Researcher: The site on our target, a bacterial nucleotidyltransferase, is mostly helical and mixes acidic and basic side chains with exposed hydrophobic ones. How does a nanobody cover the greasy parts without stranding the charges?

The target is: MNNALESITDDFNKALNRLSEALELAPTRIHKDATIQRFEFCFELSWKTIKLFLNNQGIECKSPRDCFRRAADYGLIDNPARWFDFLDARNLIAHTYNIKTADKIYKKAAIFRKNAQKLLNELKEQ

The starting nanobody is: EVQLVESGGGLVQPGGSLRLSCVGSGRTSDIFIMGWYRQAPGQEPEFLARISDNGRTNYADSVKGRFTISRDLAKSTVYLQMDYLKPEDTAVYYCNAFVPSEDEDAWGQGTQVTVSS

Here is the predicted structure of the unmutated complex.
């Protein structure tokens, strides 16, 4: 139980490092695509880590939106609306992917990284 | 640590179809996403499609509806079915694998697809 949460939190930390590294590369098309891929992976880990943490506290959430709302109620994140924006960005990739949407998501990925780092730090303090 | 080998490229007439394969070897159990890119001469590489370990797919708008990605997890193989091919699809096609624990993605050597009358 504690081992499972520690394991997924460590995976989240490693994934966030990979996203950070991609964001530091020159913004070529291939590097932007890699950043977006890492954003998607980190996004999935973020809400799944929240889900496991809250479940250990007796709180169930069944979707990313629900998990972010409950995380805010619990105090893990400050502003669930920003996390809803990240969810919208992840969903946009599933419906359309071109140079304009890739550039938009790339910029969102930079903002996501900072917010995900704050979440990770909060989770480690628990 | 992961090696990828593409196959299935070749010459095809406009309107035709090809199926590309990419076989992974090595430590393939850690692969999270496999996908396809292409590069035409003088152009930047272009993302086409990817598939995650849970079957979730993403497609570039330029190929949505014509290309289909699929995966055989038991064999660490990914496929790209390309239908209604156009001369603009002429390029070298590369397979890619993202392994979260590794610093760099794995890339294949590429396979040439030529769409010409």
């Amino acid at each position: 139980m504690n081992n499972a949460l520690e394991s997924i939190t460590d995976d989240f930390n490693k994934a966030l490092n990979r996203l950070s590294e991609a964001l530091e590369l020159a913004p070529t098309r291939i590097h932007k695509d890699a950043t977006i891929q890492r954003f998607e992976f980190c996004f999935e880990l973020s809400w799944k880590t929240i889900k496991l943490f809250l479940n250990n506290q007796g709180i169930e959430c069944k979707s990313p939106r629900d998990c972010f709302r409950r995380a805010a109620d619990y105090g893990l994140i400050d502003n669930p609306a920003r996390w809803f924006d990240f969810l919208d960005a992840r969903n946009l990739i599933a419906h359309t992917y071109n140079i304009k949407t890739a550039d938009k998501i790339y910029k969102k990925a930079a903002i996501f990284r900072k917010n995900a780092q704050k979440l990770l730090n909060e989770l480690k303090e628990q | 640590e992961v090696q990828l080998v593409e196959s299935g490229g070749g010459l095809v007439q406009p309107g035709g179809s090809l199926r590309l394969s990419c076989v992974g070897s090595g430590r393939t159990s850690d692969i999270f996403i496999m996908g396809w890119y292409r590069q035409a001469p003088g152009q930047e590489p272009e993302f086409l499609a990817r598939i995650s370990d849970n079957g979730r797919t993403n497609y570039a708008d330029s190929v949505k509806g014509r290309f289909t990605i699929s995966r055989d997890l038991a064999k660490s193989t990914v496929y790209l079915q390309m239908d209604y091919l156009k001369p603009e699809d002429t390029a070298v096609y590369y397979c890619n694998a993202f392994v979260p624990s590794e610093d760099e993605d794995a890339w294949g050597q590429g396979t040439q697809v030529t769409v010409s009358s």

Modeller: Every structure and outcome here comes from prediction, with nothing measured in a lab. Residues are numbered sequentially along each chain, without an antibody scheme. Initially, the binder's CDR3 lies by target Arg18, Arg38 and Phe41, its CDR2 faces Glu40 and Glu44, and its framework meets Ile30 and the loop around Tyr97.

Researcher: What does P100V do in CDR3?

Modeller: It comes out ahead in the prediction and is carried forward. Pro100 touches target Phe41 and makes a backbone hydrogen bond to Arg18. Valine gives up that bond but adds target Lys14 and Ala15, while binder Ile33 also reaches Phe41. Fuller hydrophobic coverage probably explains the gain.

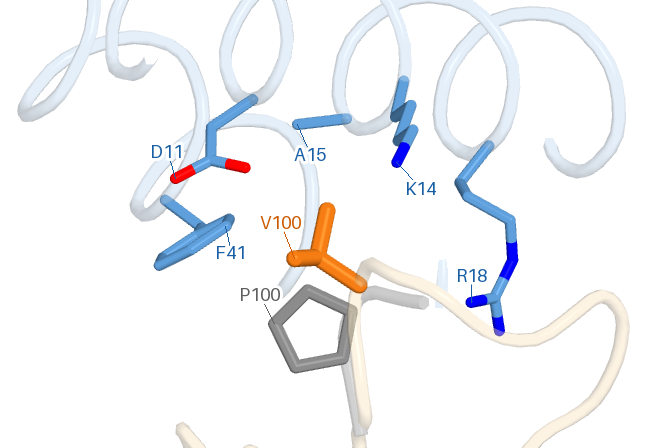
P100V beside target Lys14, Ala15, Arg18 and Phe41, with the old side chain gray, the new one orange and target residues blue. Dashes in these pictures mark polar contacts in a single prediction; only those that persist from model to model count as bonds in the text.

Researcher: And F98L, in the same loop?

Modeller: That candidate scores far below the best design so far. Phe98 rests against target Arg18, Gln37, Arg38 and Phe41. With leucine, the nanobody docks differently, putting this residue by target Ala110. The ring may anchor the original arrangement.

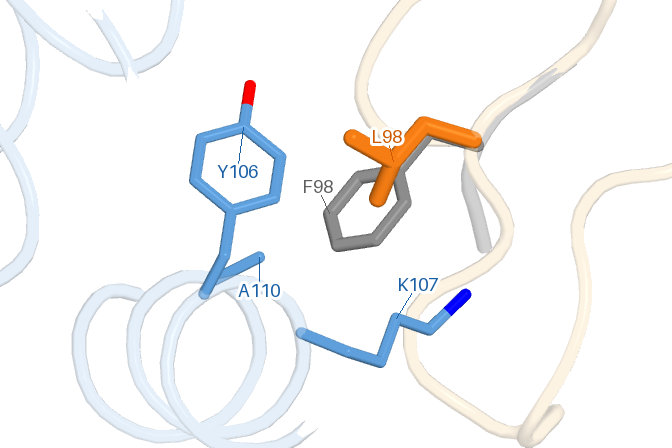
F98L near target Tyr106, Lys107 and Ala110, with the old binder overlaid.

Researcher: What about D53W in CDR2?

Modeller: It falls far behind in the prediction. Asp53 has no consistent target partner, and the tryptophan version cannot be placed reliably, so contacts do not explain the drop.

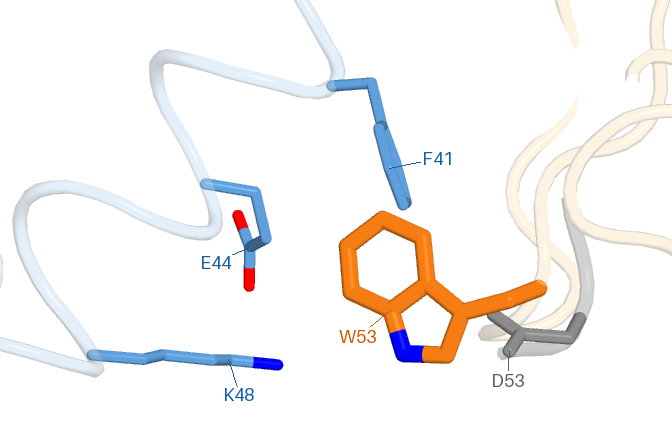
D53W overlaid on the earlier pose, near target Phe41, Glu44 and Lys48.

Researcher: How do F98H and E102L fare together in CDR3?

Modeller: The pair is expected to be a much weaker binder, and its placement is uncertain. A smaller, more polar ring replaces Phe98, which could hurt. Glu102 hydrogen-bonds to target Arg18 through its backbone, and leucine removes its negative charge. Either replacement could be responsible.

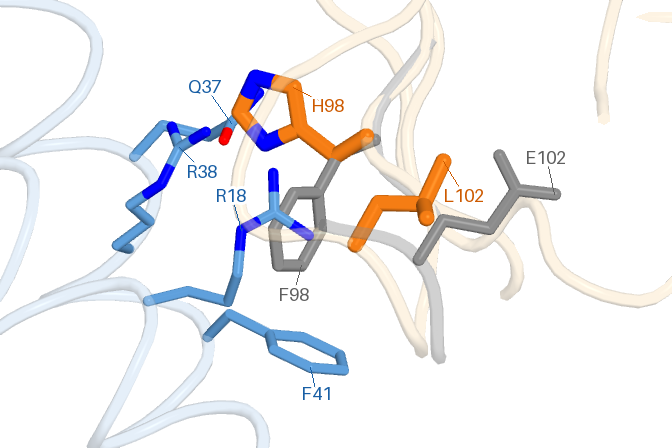
F98H and E102L overlaid on the earlier pose, near target Arg18, Gln37, Arg38 and Phe41.

Researcher: Take F32Y in CDR1 with N54D in CDR2.

Modeller: This candidate scores above the best design so far, and both replacements stay. Tyr32 keeps phenylalanine's contact with target Phe41. Asn54 only grazes target Glu44, whereas Asp54 grazes Lys48, whose positive charge may suit it. Such small contact changes do not show which replacement helps.

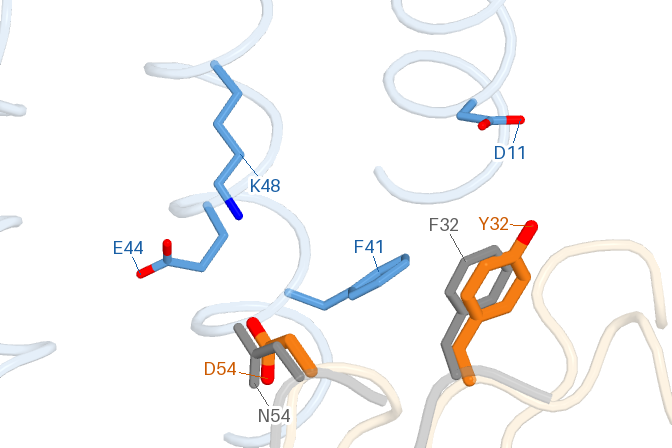
F32Y and N54D with target Asp11, Phe41, Glu44 and Lys48.

Researcher: What does D53W do on this background?

Modeller: It comes out far behind in the prediction. Tryptophan now lies against target Phe41, where aspartate has no lasting contact, so an added aromatic contact does not guarantee a gain.

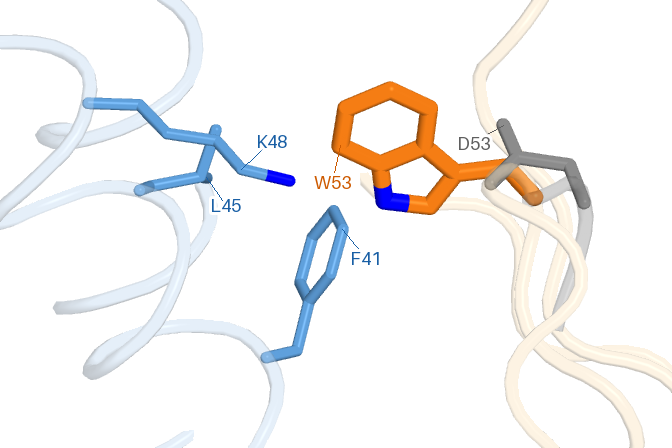
D53W with target Phe41, Leu45 and Lys48.

Researcher: And F98L on this background?

Modeller: Much weaker binding is expected. The nanobody again shifts, with Leu98 meeting target Lys107 and Ala110 instead of the pocket around Arg38 and Phe41. Hydrophobicity alone seems insufficient here.

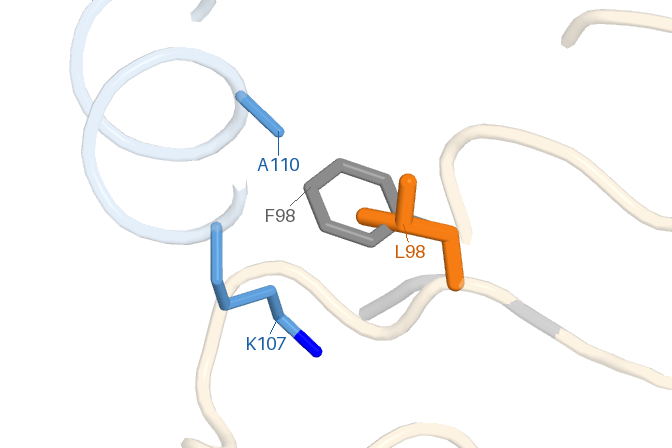
F98L near target Lys107 and Ala110, with the old binder overlaid.

Researcher: Suppose CDR2 takes R50F and R56W.

Modeller: That scores far below the best design so far. Arg50 lies against target Gln37, while Arg56 forms a salt bridge with Glu40 and touches Glu44. The aromatic version has no dependable placement, plausibly because it strips positive charge from beside an acidic patch.

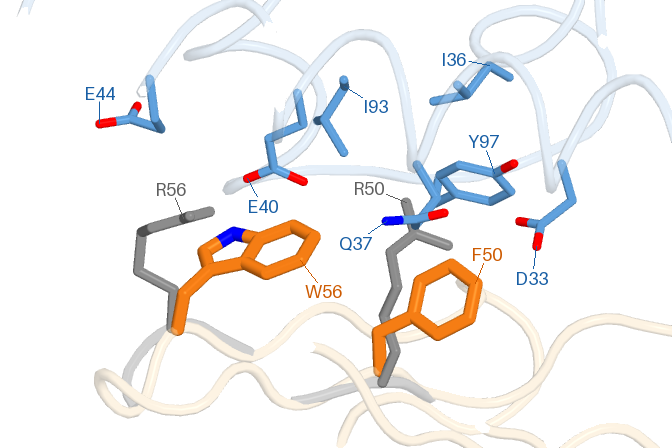
R50F and R56W overlaid on the earlier pose, near target Gln37, Glu40 and Glu44.

Researcher: What happens with V100T and D105G in CDR3?

Modeller: The prediction puts them far behind, with no settled docking. Threonine brings a hydroxyl to valine's place by target Lys14, Ala15 and Phe41. Glycine removes Asp105's salt bridges to target Arg18 and Arg38. Both changes could be costly, and this candidate cannot separate them.

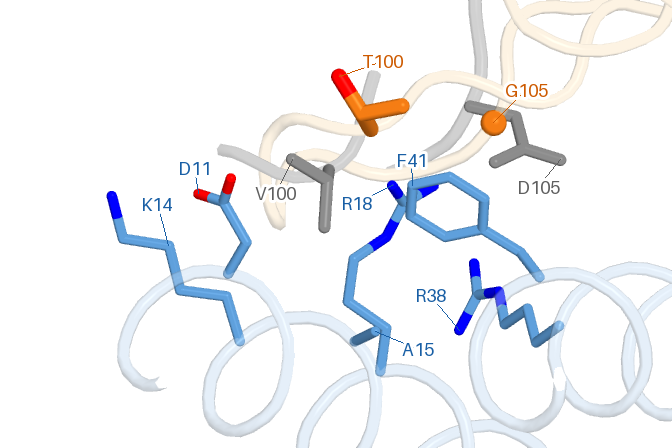
V100T and D105G with target Lys14, Ala15, Arg18, Arg38 and Phe41.

Researcher: And V100P, restoring the original residue?

Modeller: It is expected to be a weaker binder. Proline regains the backbone bond to target Arg18 but loses Lys14 and Ala15, and binder Ile33 leaves target Phe41. This mirrors the earlier comparison and supports valine.

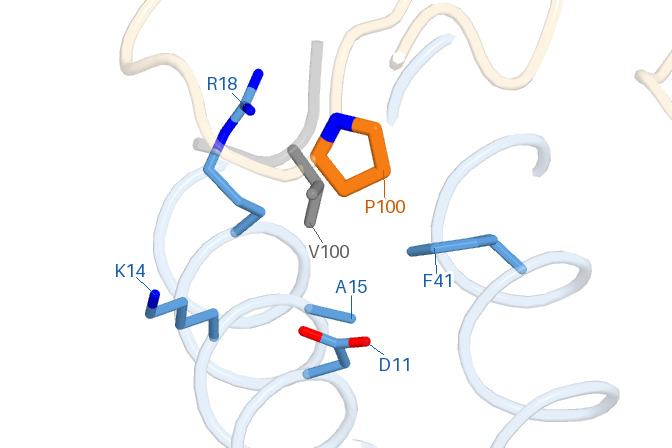
V100P with target Lys14, Ala15, Arg18 and Phe41.

Researcher: What about R50F alone?

Modeller: It lands far behind in the prediction. Arg50's contact with target Gln37 gives way to an unresolved placement, even with binder Arg56 intact. A wholly nonpolar ring probably suits this polar neighborhood poorly.

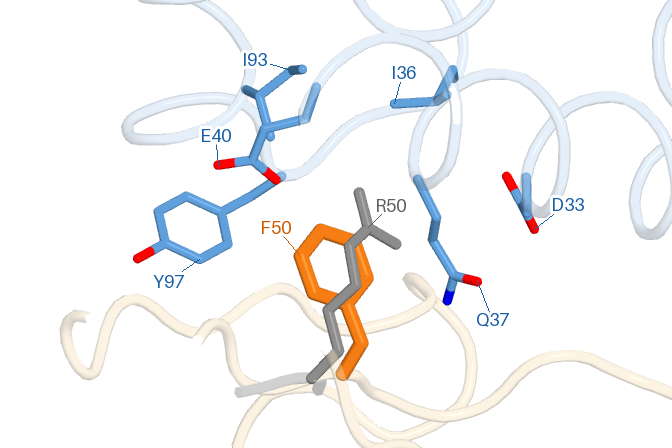
R50F with target Asp33, Gln37, Glu40 and Tyr97.

Researcher: How does R50K do with V100I?

Modeller: The pair scores far below the best design so far. Lys50 trades arginine's contact with target Gln37 for a salt bridge to Glu40. Ile100 keeps valine's partners and adds target Asp11. Binder Asn58 loses its hydrogen bond to target Ile93's backbone, though it still touches that residue. These contacts do not readily explain so large a drop.

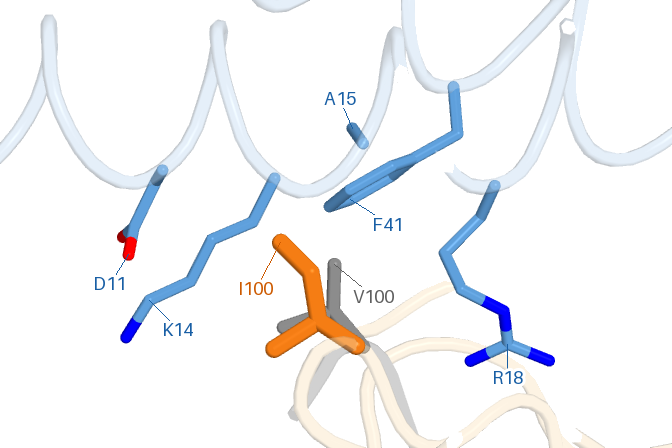
V100I with target Asp11, Lys14, Ala15 and Phe41.

Researcher: And D53W with N58I, both in CDR2?

Modeller: They come out ahead in the prediction, and both are kept. Trp53 rests against target Phe41 and Glu44, where aspartate has no regular partner. Ile58 exchanges asparagine's bond to target Ile93's backbone for nonpolar contact with Ile93 and Tyr97. D53W alone scores far lower on the same background, so N58I makes the difference, perhaps by seating the loop better. Without N58I alone, we cannot tell whether tryptophan contributes.

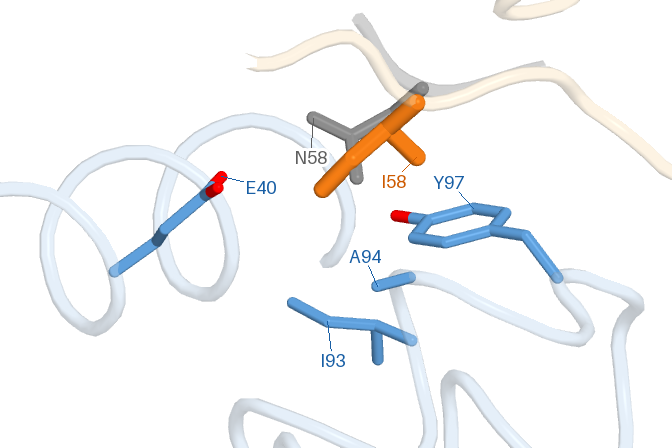
N58I with target Ile93, Ala94 and Tyr97.

Researcher: What of R50Y in CDR2 with V100T in CDR3?

Modeller: Weaker binding is expected. Tyr50 keeps target Gln37 but replaces arginine's current salt bridge to Glu40 with a hydrogen bond. Thr100 keeps target Phe41 and gains a backbone bond to Arg18, but loses Lys14 and Ala15. Binder Tyr37 and Ile58 gain contacts, while Ile33, Trp53 and Phe98 lose some. Lost charge or thinner hydrophobic coverage could be the cause.

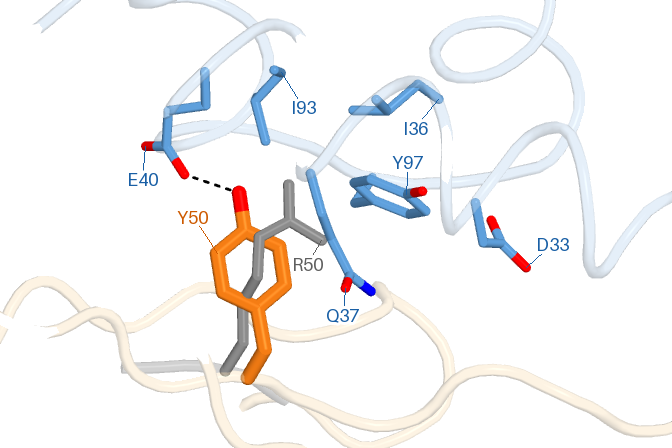
R50Y with target Asp33, Gln37 and Glu40.

Researcher: How about F98W and S101R in CDR3?

Modeller: They score far below the best design so far. Trp98 retains phenylalanine's partners. Ser101 only brushes target Lys14, while Arg101 makes a backbone bond to Arg18. However, binder Val99 and Asp105 lose their links to Arg18, and Ile33 loses target Phe41. Extra bulk, or positive charge near basic residues, may disturb the loop.

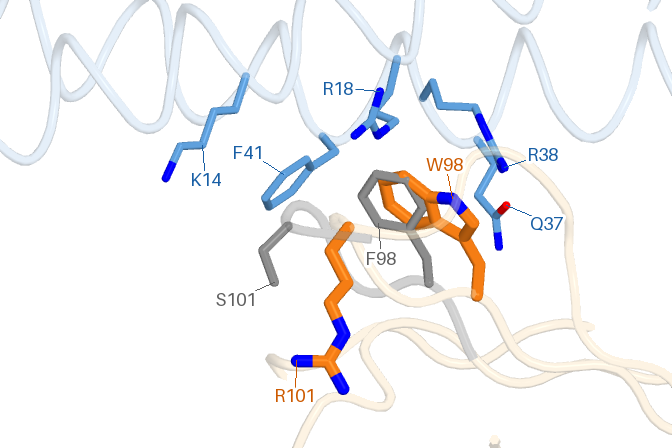
F98W and S101R with target Lys14, Arg18, Arg38 and Phe41.

Researcher: And F98Y?

Modeller: It is expected to be a much weaker binder. Tyrosine touches the same target residues as phenylalanine, though binder Trp53 loses target Glu44. That hardly explains the size of the drop, but the pocket may have no comfortable place for a hydroxyl.

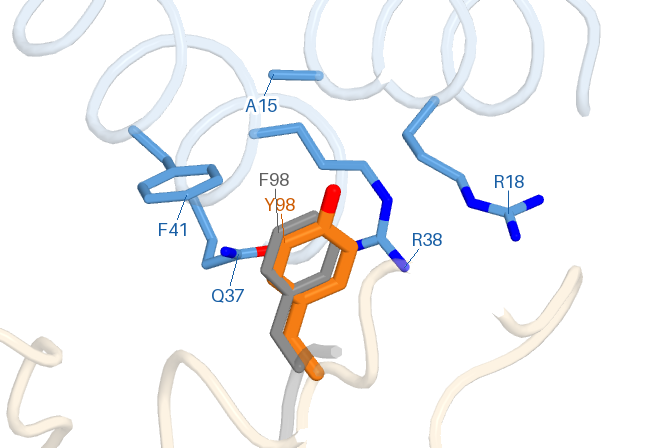
F98Y with target Arg18, Gln37, Arg38 and Phe41.

Researcher: Which design is best overall?

Modeller: The one carrying F32Y, D53W, N54D, N58I and P100V. It comes out far ahead of the start in the prediction, with a confidently modelled interface.

Its sequence is: EVQLVESGGGLVQPGGSLRLSCVGSGRTSDIYIMGWYRQAPGQEPEFLARISWDGRTIYADSVKGRFTISRDLAKSTVYLQMDYLKPEDTAVYYCNAFVVSEDEDAWGQGTQVTVSS

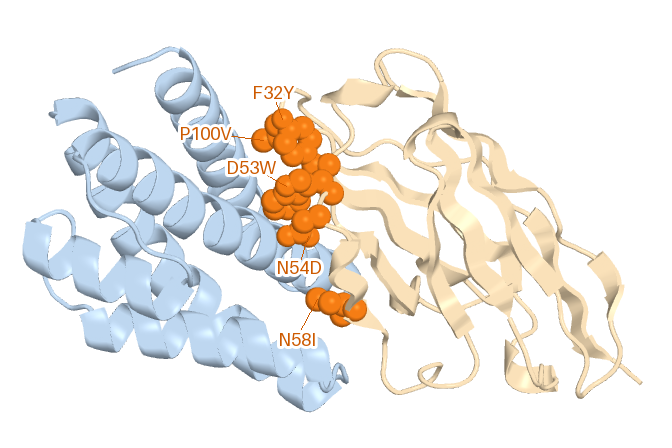
The final complex, with the target pale blue, the binder pale orange and side chains that differ from the start as orange spheres.

Researcher: What does this target want from a binder?

Modeller: The predictions favor hydrophobic cover around target Phe41, supplied by binder Tyr32, Ile33, Trp53, Phe98 and Val100. They prefer phenylalanine at binder position 98 and valine over proline at 100. Isoleucine at 58 suits target Ile93 and Tyr97, at least alongside Trp53.

Around that core, they favor complementary polar groups. Binder Arg50 and Arg56 pair with target Glu40, and Arg56 also with Glu44. Binder Asp105 meets target Arg18 and Arg38, Asp54 meets Lys48, and Tyr32 hydrogen-bonds to Asp11. Framework Asp61 holds the target's Thr96 to Asn98 loop, though no candidate tests it.

The predictions argue against replacing binder Phe98 or Arg50, even conservatively, and against introducing Trp53 without Ile58. They also disfavor candidates that remove Arg56 or Asp105, although those losses only occur alongside other replacements.